# Nanobody design against a Nocardia subtilisin inhibitor-like protein

Target sequence (possibly one domain of the protein): MTATWHRIISSSALLGLATAAAIATAGSAAAEPRDCVLDRSPTGATGFCPGGDGYFTVEADCIGVFVTRGGIGFGPYRQSSQRHAYAGPHPEMDATQTHPRAECNEFITGHFGIATDARLYETFR

Starting nanobody (VHH): QLQLQESGPGLVKPSETLSLTCTVSGGSVDDFNYYWGWIRQPPGKGLEWIGHIYVYGNPLYNPSLENRVTISVDTSKNQFSLKLSSVTAADTAVYYCARGKPGSFLDYHRGQGTLVTVSS

The two are predicted to dock like this:
């Protein structure tokens, strides 16, 4: 079970309390995405993590039609956002770098479906 | 019992393409509940995720490698593969294939690993 993969990290100001022991472990260098939101639509979801640091992605559970190397299939499938995204304040970046979207209805990649679920998680540790 | 076996050349010349295949037994690459991915560990360093793919979905790649990496699935052979182009000595590592669950890079099964050396 991974605490950093599945959830928004509560970052309430625990100033100084764990400094003596926790500082020795380089925990402050391992900033992770924070303040994340996941905006759902009928065909997918878009994520955004304005706080913290690191990379994250959005993933959708889909049902519909998909084109494969072996032909056309029908049933459940999964889509990730096509790119990683950056957490934290990045005013120099555009939405494609900070608001990843997993899209079940994406004709360029041969996917035609609707979203049944979605999630956001930290990636690339 | 799920088994993942890496295969491919152990020595690759600089600027060429590293190509590895993972053969899956005791499970199916056609199982949409799992992703299929690649990890590497350079000598003396930690594990680095290269990327992953769901069999009927789009791939997701590590930002540091995304312009050089391709992961693909062959359901007819129950295999998935890695191609890493334009390699340098920095790409020398033990390469592992892996199966993991949605929403996690920590809950995975990996193969035994295969050392790939990039050298003239």
């Amino acid at each position: 079970m991974t605490a950093t993969w599945h959830r928004i990290i509560s970052s309430s100001a625990l100033l100084g309390l764990a400094t003596a022991a926790a500082i020795a472990t380089a925990g402050s260098a391992a900033a992770e995405p924070r303040d994340c939101v996941l905006d759902r639509s009928p065909t997918g979801a878009t994520g955004f993590c304005p706080g913290g640091d690191g990379y994250f992605t959005v993933e959708a559970d889909c049902i519909g039609v998909f084109v494969t190397r072996g032909g056309i299939g029908f049933g459940p499938y999964r889509q990730s956002s096509q790119r990683h995204a950056y957490a934290g304040p990045h005013p120099e970046m555009d939405a494609t770098q900070t608001h990843p979207r997993a899209e079940c209805n994406e004709f360029i990649t041969g996917h035609f479906g609707i979203a049944t679920d979605a999630r956001l998680y930290e990636t690339f540790r | 019992q799920l088994q993942l076996q890496e295969s491919g050349p152990g020595l690759v010349k600089p600027s060429e393409t590293l190509s590895l295949t993972c053969t899956v037994s005791g499970g199916s690459v056609d199982d949409f509940n799992y992703y299929w991915g690649w990890i590497r560990q350079p000598p003396g360093k930690g594990l680095e995720w290269i990327g992953h793919i769901y069999v009927y979905g789009n791939p997701l790649y590590n930002p540091s490698l995304e312009n050089r990496v391709t992961i693909s699935v062959d359901t007819s052979k129950n295999q998935f593969s890695l191609k890493l182009s334009s390699v340098t000595a920095a790409d020398t590592a033990v390469y592992y294939c892996a199966r993991g669950k949605p929403g996690s890079f920590l809950d995975y099964h990996r193969g035994q690993g295969t050392l790939v050396t990039v050298s003239s």

The site lies mostly on the target's strands. CDR1 rests on target P76, Y77 and R78. CDR2 stretches from target F66 past E59 to R83, CDR3 reaches target Y121, T123 and F124, and framework residues meet target R83, H84 and F124.

All structures and binding changes here are computed predictions, not observations. Numbering is sequential along each chain and follows no antibody scheme. Each design is compared with the parent sequence, meaning the best so far, and all replacements are in the binder.

## Design 1

CDR3 takes four replacements: G to H at position 103, S to F at 104, F to W at 105 and L to Y at 106. The G103 backbone hydrogen-bonds to target E59, and F105 lies against target Y121, T123 and F124. S104 and L106 only graze the target.

Against the parent sequence, this set likely loses heavily on binding. No reliable pose emerges, perhaps because four larger side chains crowd the loop.

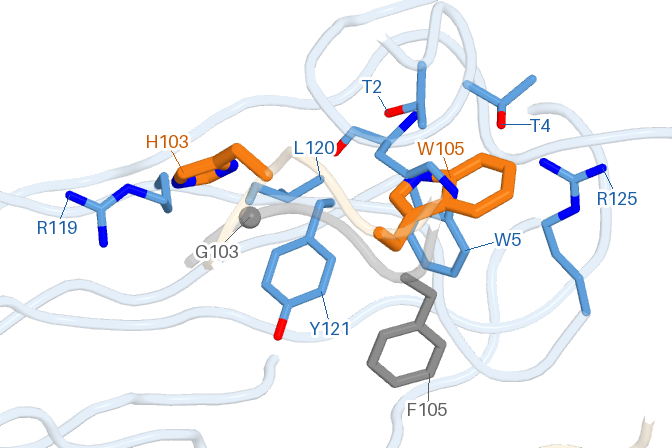
F to W at 105 and G to H at 103, overlaid on the parent pose near target W5, R119 and Y121, with old side chains gray, new ones orange and target residues blue. The close-ups each come from a single predicted structure, whose polar contacts are dashed; the text follows the consensus of the predictions, so the two can differ.

## Design 2

The replacements are F to R at position 32, Y to E at 54, P to A at 102 and L to W at 106. F32, Y54 and P102 all contact target R78, Y54 also hydrogen-bonds to target E59, and L106 brushes target W5.

Interaction with the target is predicted to be strongly disfavoured. The binder cannot be placed with confidence. Charge repulsion is plausible, with arginine introduced beside target R78 and glutamate beside target E59.

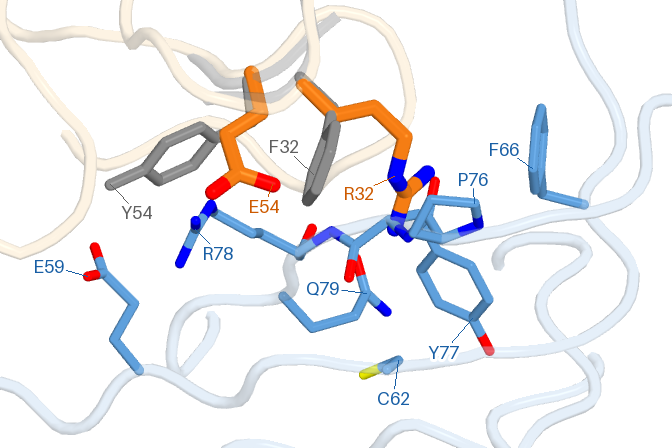
F to R at 32 and Y to E at 54, overlaid on the parent pose near target E59 and R78.

## Design 3

G to L at position 103 comes with L to D at 106. The glycine bonds to target E59 through its backbone, while the leucine skims target W5.

Modelled affinity moves sharply downward, and the pose is uncertain. Position 103 may lack room for a side chain, though the new charge could also contribute.

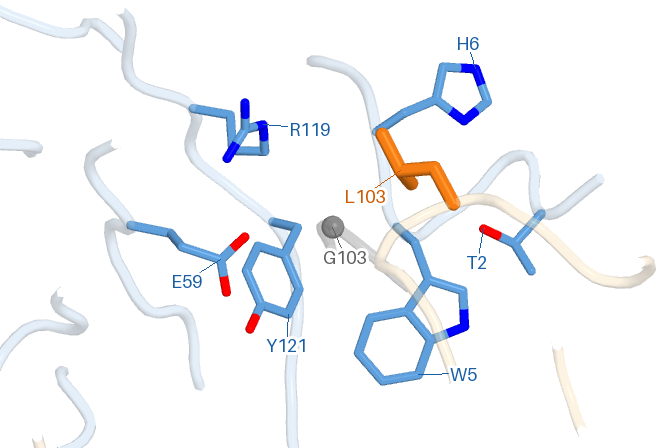
G to L at 103, overlaid on the parent pose near target E59, R119 and Y121.

## Design 4

F to Y at position 105 adds a hydroxyl to the ring that contacts target Y121, T123 and F124.

Per the model, binding moves upward, and this design becomes the parent sequence. Y105 keeps target T123 and F124 but leaves Y121. A ring with a polar tip may suit a partly exposed spot, although no new hydrogen bond appears.

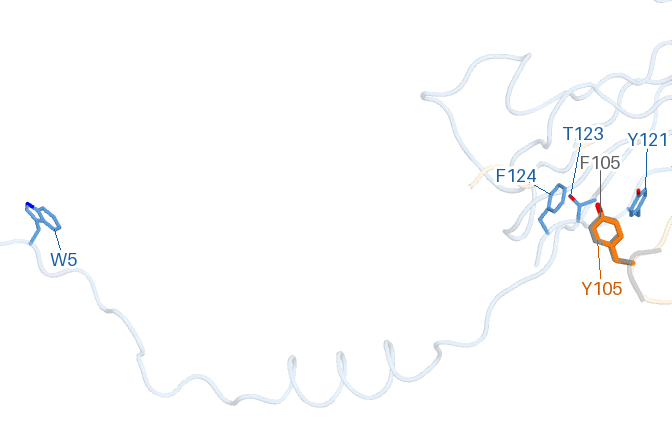
F to Y at 105, with target Y121, T123 and F124.

## Design 5

Y to L at position 61 changes a CDR2 residue that only grazes target F124.

Against the parent sequence, leucine likely loses on binding. L61 makes a backbone-to-backbone hydrogen bond with target Q82, and contacts appear elsewhere with target R78, Q79 and R83. However, binder L60 and N62 leave target F124, and binder F32 stops packing against target R78. The lost packing may outweigh the gains.

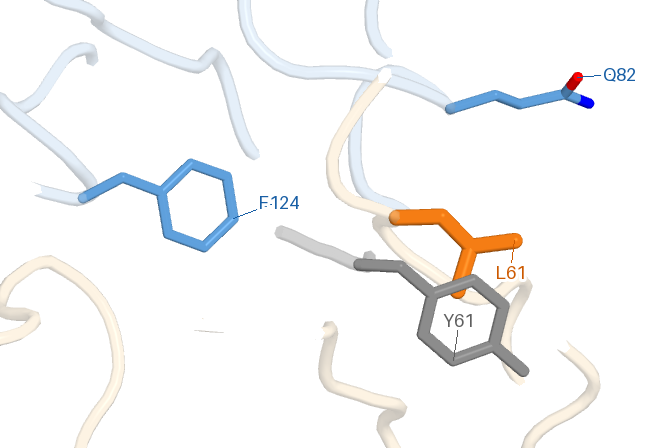
Y to L at 61, with target Q82 and F124.

## Design 6

F to L at position 32 is paired with S to K at 104. F32 covers target P76, Y77 and R78, while S104 lightly touches target Y121.

Interaction is expected to be disfavoured. L32 keeps the backbone bond to target R78 but packs only against P76, and K104 finds no steady partner. Binder W49 and L60 gain target H84, while binder L60 and P63 lose target F124. Leucine may be too small here, though its effect is not isolated.

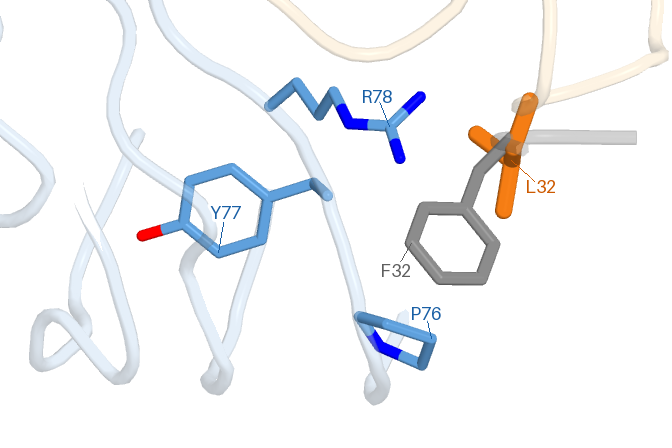
F to L at 32, with target P76, Y77 and R78.

## Design 7

This design combines H to Y at position 52, Y to N at 54, G to Q at 57 and Y to M at 105. H52 and Y54 hydrogen-bond to target E59, G57 skims target R78, Q79 and H111, and Y105 rests on target T123 and F124.

Computed affinity moves far downward, with no dependable pose. Disturbing both bonds to target E59 is one possible cause.

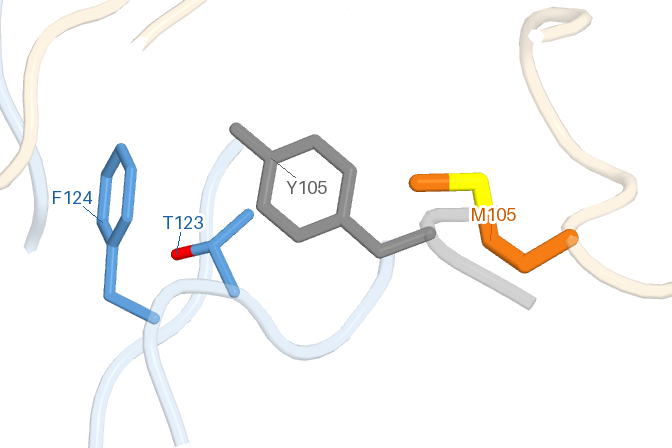
Y to M at 105, overlaid on the parent pose near target T123 and F124.

## Design 8

F to W at position 32 accompanies Y to I at 56. F32 lies across target P76, Y77 and R78. Y56 contacts target F66 and T68, and its backbone bonds to target H111.

Per the model, binding moves steeply downward. W32 keeps its backbone bond to target R78 but packs only against P76. I56 meets target F66 and Y77, and its backbone bond switches to R78. Binder N58 gains a bond to target S80, while binder L60 leaves target R83. Branched isoleucine may seat CDR2 differently from a flat ring.

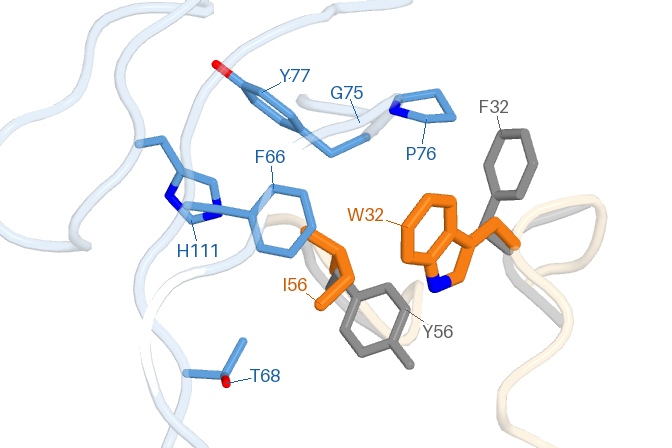
Y to I at 56 and F to W at 32 near target F66, P76 and Y77, with the old binder overlaid on the new pose.

## Design 9

The replacements are F to P at position 32, Y to A at 54, N to Y at 58 and L to R at 60. F32 and Y54 contact target R78, Y54 bonds to target E59, N58 bonds to target Q79 and S80, and L60 touches target T57, R83 and F124.

This combination likely loses heavily on binding, and no clear pose is found. Removing two rings from target R78 and placing a positive charge near target R83 could both hurt.

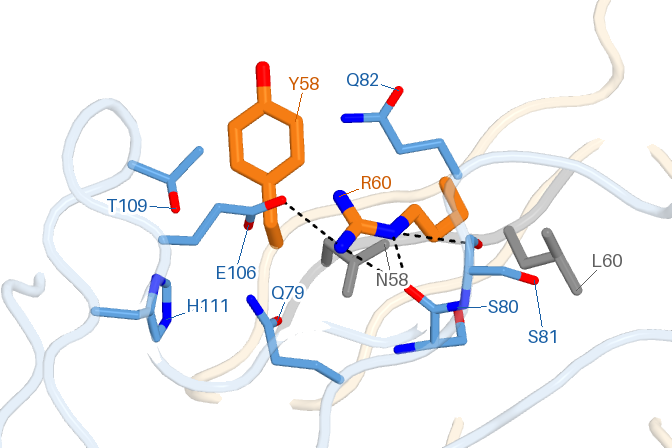
L to R at 60 and N to Y at 58, with target Q79, S80, Q82 and E106.

## Design 10

Here H to A at position 52 joins L to S at 60, P to K at 102 and G to Y at 103. H52 bonds to target E59, L60 contacts target T57, R83 and F124, P102 leans on target R78, and G103 grazes target E59, R119 and Y121.

Interaction is predicted to be strongly disfavoured, and the binder's placement is unresolved. Smaller residues may strip CDR2 of contacts while larger ones crowd CDR3.

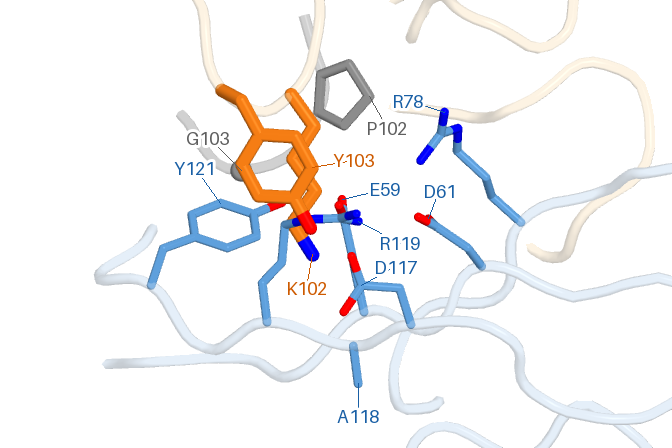
G to Y at 103 and P to K at 102, overlaid on the parent pose near target E59, R78 and R119.

## Design 11

Y to F at position 56 removes the hydroxyl from the ring touching target F66 and T68.

Modelled affinity moves sharply downward. F56 keeps target F66 and the backbone bond to H111, but loses T68, and the pose shifts. In this parent sequence, the hydroxyl may help hold the binder's orientation.

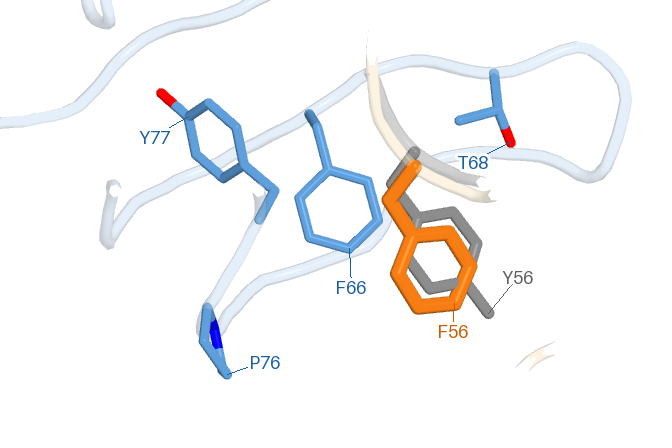
Y to F at 56, with target F66 and T68.

## Design 12

Y to I at position 56, now alone, removes the ring that meets target F66 and T68.

Per the model, binding moves far downward, without a trustworthy pose. Together with design 8, this suggests that isoleucine substitutes poorly for an aromatic ring beside target F66.

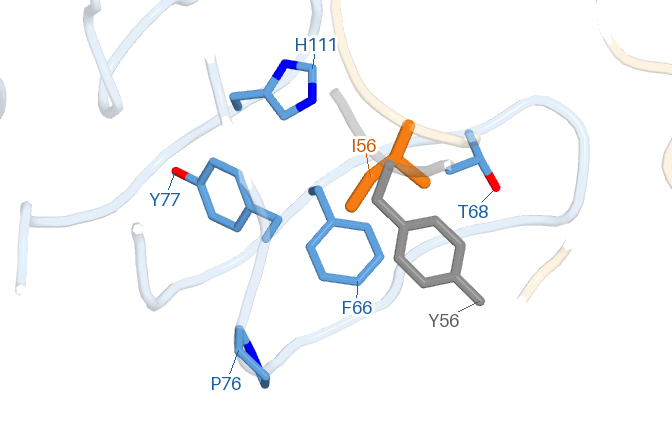
Y to I at 56, with target F66, T68 and H111.

## Design 13

P to R at position 102 comes with G to N at 103. P102 rests on target R78, and G103 brushes target E59, R119 and Y121.

The pair likely loses on binding by a wide margin, and its contacts cannot be assigned reliably. Target R78 and R119 may repel the arginine, and the loop may need proline and glycine to turn.

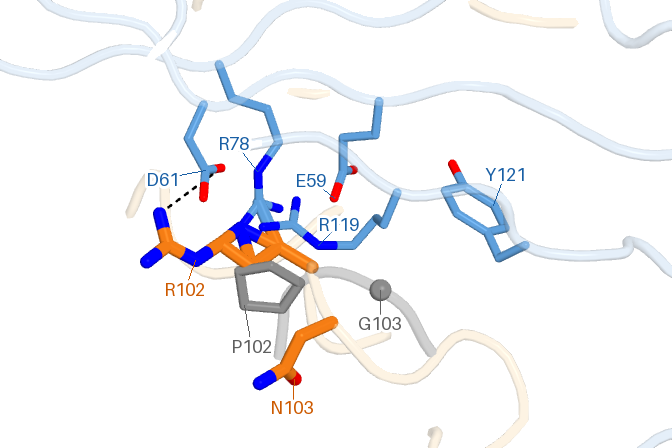
P to R at 102 and G to N at 103, with target E59, R78 and R119.

## Design 14

K to P at position 101 alters a CDR3 residue with no lasting target contact.

Interaction is expected to be strongly disfavoured, and no settled pose emerges. Direct contacts do not explain this. Proline restricts the backbone and may reshape CDR3 in this sequence.

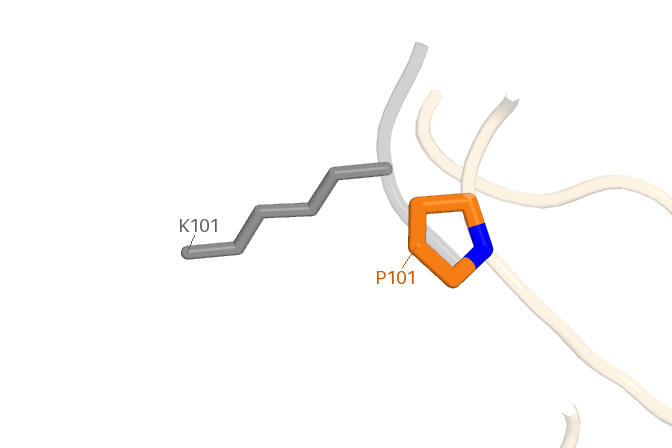
K to P at 101, with no target residue close enough to draw.

## Design 15

The replacements are F to W at position 32, Y to F at 56, K to P at 101 and Y to F at 108. F32 covers target P76, Y77 and R78, and Y56 meets target F66 and T68. Neither K101 nor Y108 holds a steady contact.

Predicted affinity moves upward, and all four join Y105 in the parent sequence. W32 retains the old ring's contacts. F56 lies against target F66, G70 and G71, keeping its backbone bond to H111. Binder H52 gains a hydrogen bond to target S80, and binder L60 trades target F124 for S80 and H84.

F56 and P101 each fare badly alone, so the replacements appear to depend on one another, perhaps through a small reseating of the binder. No single one can take the credit.

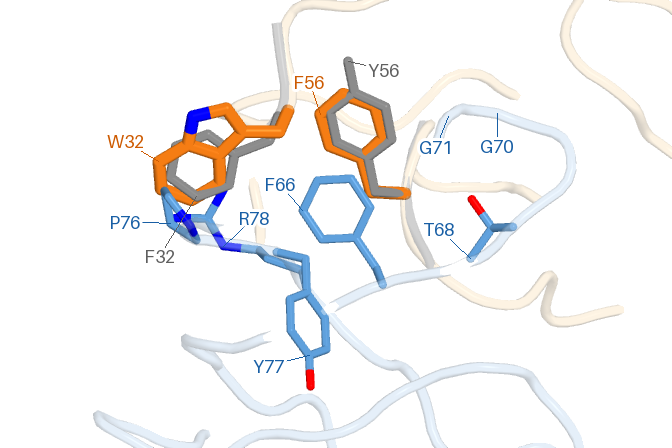
Y to F at 56 and F to W at 32, with target F66, G70, G71, P76, Y77 and R78.

## Design 16

W to F at position 32 and Y to F at 105 restore two starting residues. W32 spans target P76, Y77 and R78, while Y105 contacts target T123 and F124.

Per the model, binding moves far downward. F32 keeps its backbone bond but packs only against target P76, and F105 exchanges target F124 for Y121. Binder H52 and L60 both lose target S80. The larger ring, the hydroxyl or both may support the parent's arrangement.

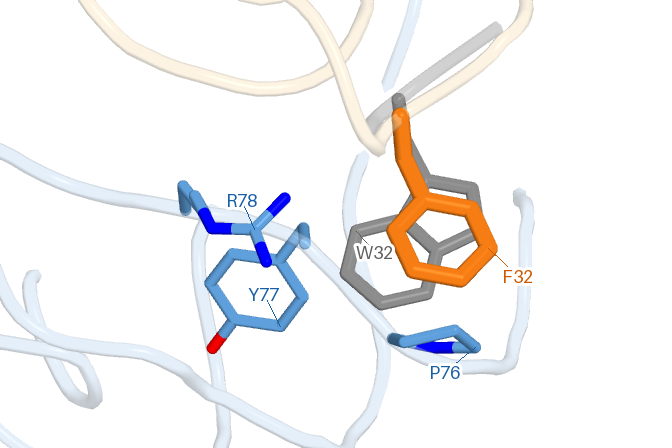
W to F at 32, with target P76, Y77 and R78.

## Design 17

Y to F at position 61 is paired with L to R at 106. The Y61 backbone bonds to target H84, while L106 has no steady partner.

Against the parent sequence, the pair likely wins on binding, and both are kept. F61 only grazes target H84, and R106 just reaches target E122. Attraction between that arginine and glutamate may help, but such light contacts do not clearly explain the gain.

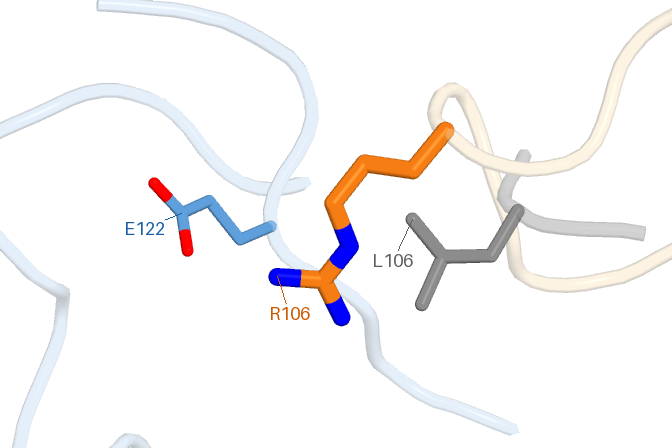
L to R at 106, with target E122.

## What the predictions favour

The best sequence overall is design 17: QLQLQESGPGLVKPSETLSLTCTVSGGSVDDWNYYWGWIRQPPGKGLEWIGHIYVFGNPLFNPSLENRVTISVDTSKNQFSLKLSSVTAADTAVYYCARGPPGSYRDFHRGQGTLVTVSS

It carries W32, F56, F61, P101, Y105, R106 and F108. It is predicted to bind far better than the start, with a confidently modelled interface.

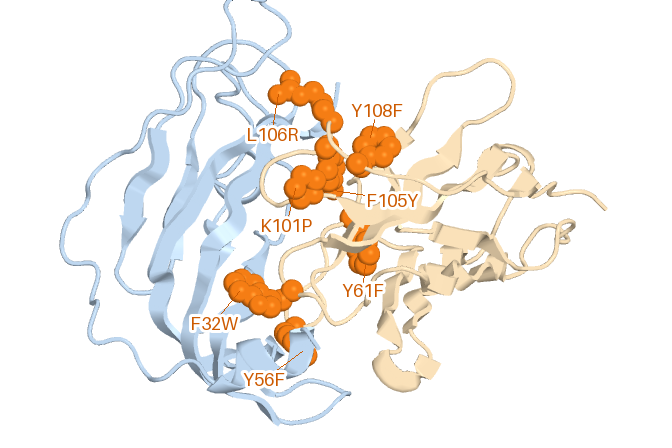
The final complex, with the target pale blue, the binder pale orange and side chains that differ from the start as orange spheres.

The predictions favour aromatic rings spread across the site: tryptophan at binder position 32 over target P76, Y77 and R78, a ring at 56 against target F66, and tyrosine at 105 against target H84, T123 and F124. Which ring suits 32 and 56 depends on the surrounding sequence, so W32, F56, P101 and F108 are best carried as a set.

Between these rings, the favoured binder keeps hydrogen bonds from Y54 and the G103 backbone to target E59, from H52 to target S80, and from the N58 backbone to target Q79. Binder P102 supplies compact, uncharged packing against target R78 and R119, and binder L60 fills the space by target T57 and R83. In the framework, W49, N62 and P63 meet target F124, and E66 forms a salt bridge with target R83.

The predictions disfavour isoleucine at binder position 56 and leucine at 61. They also argue against replacing binder Y54 or G103, or placing positive charge at 32, 60 or 102 beside the target's arginines, although that evidence comes only from combined replacements.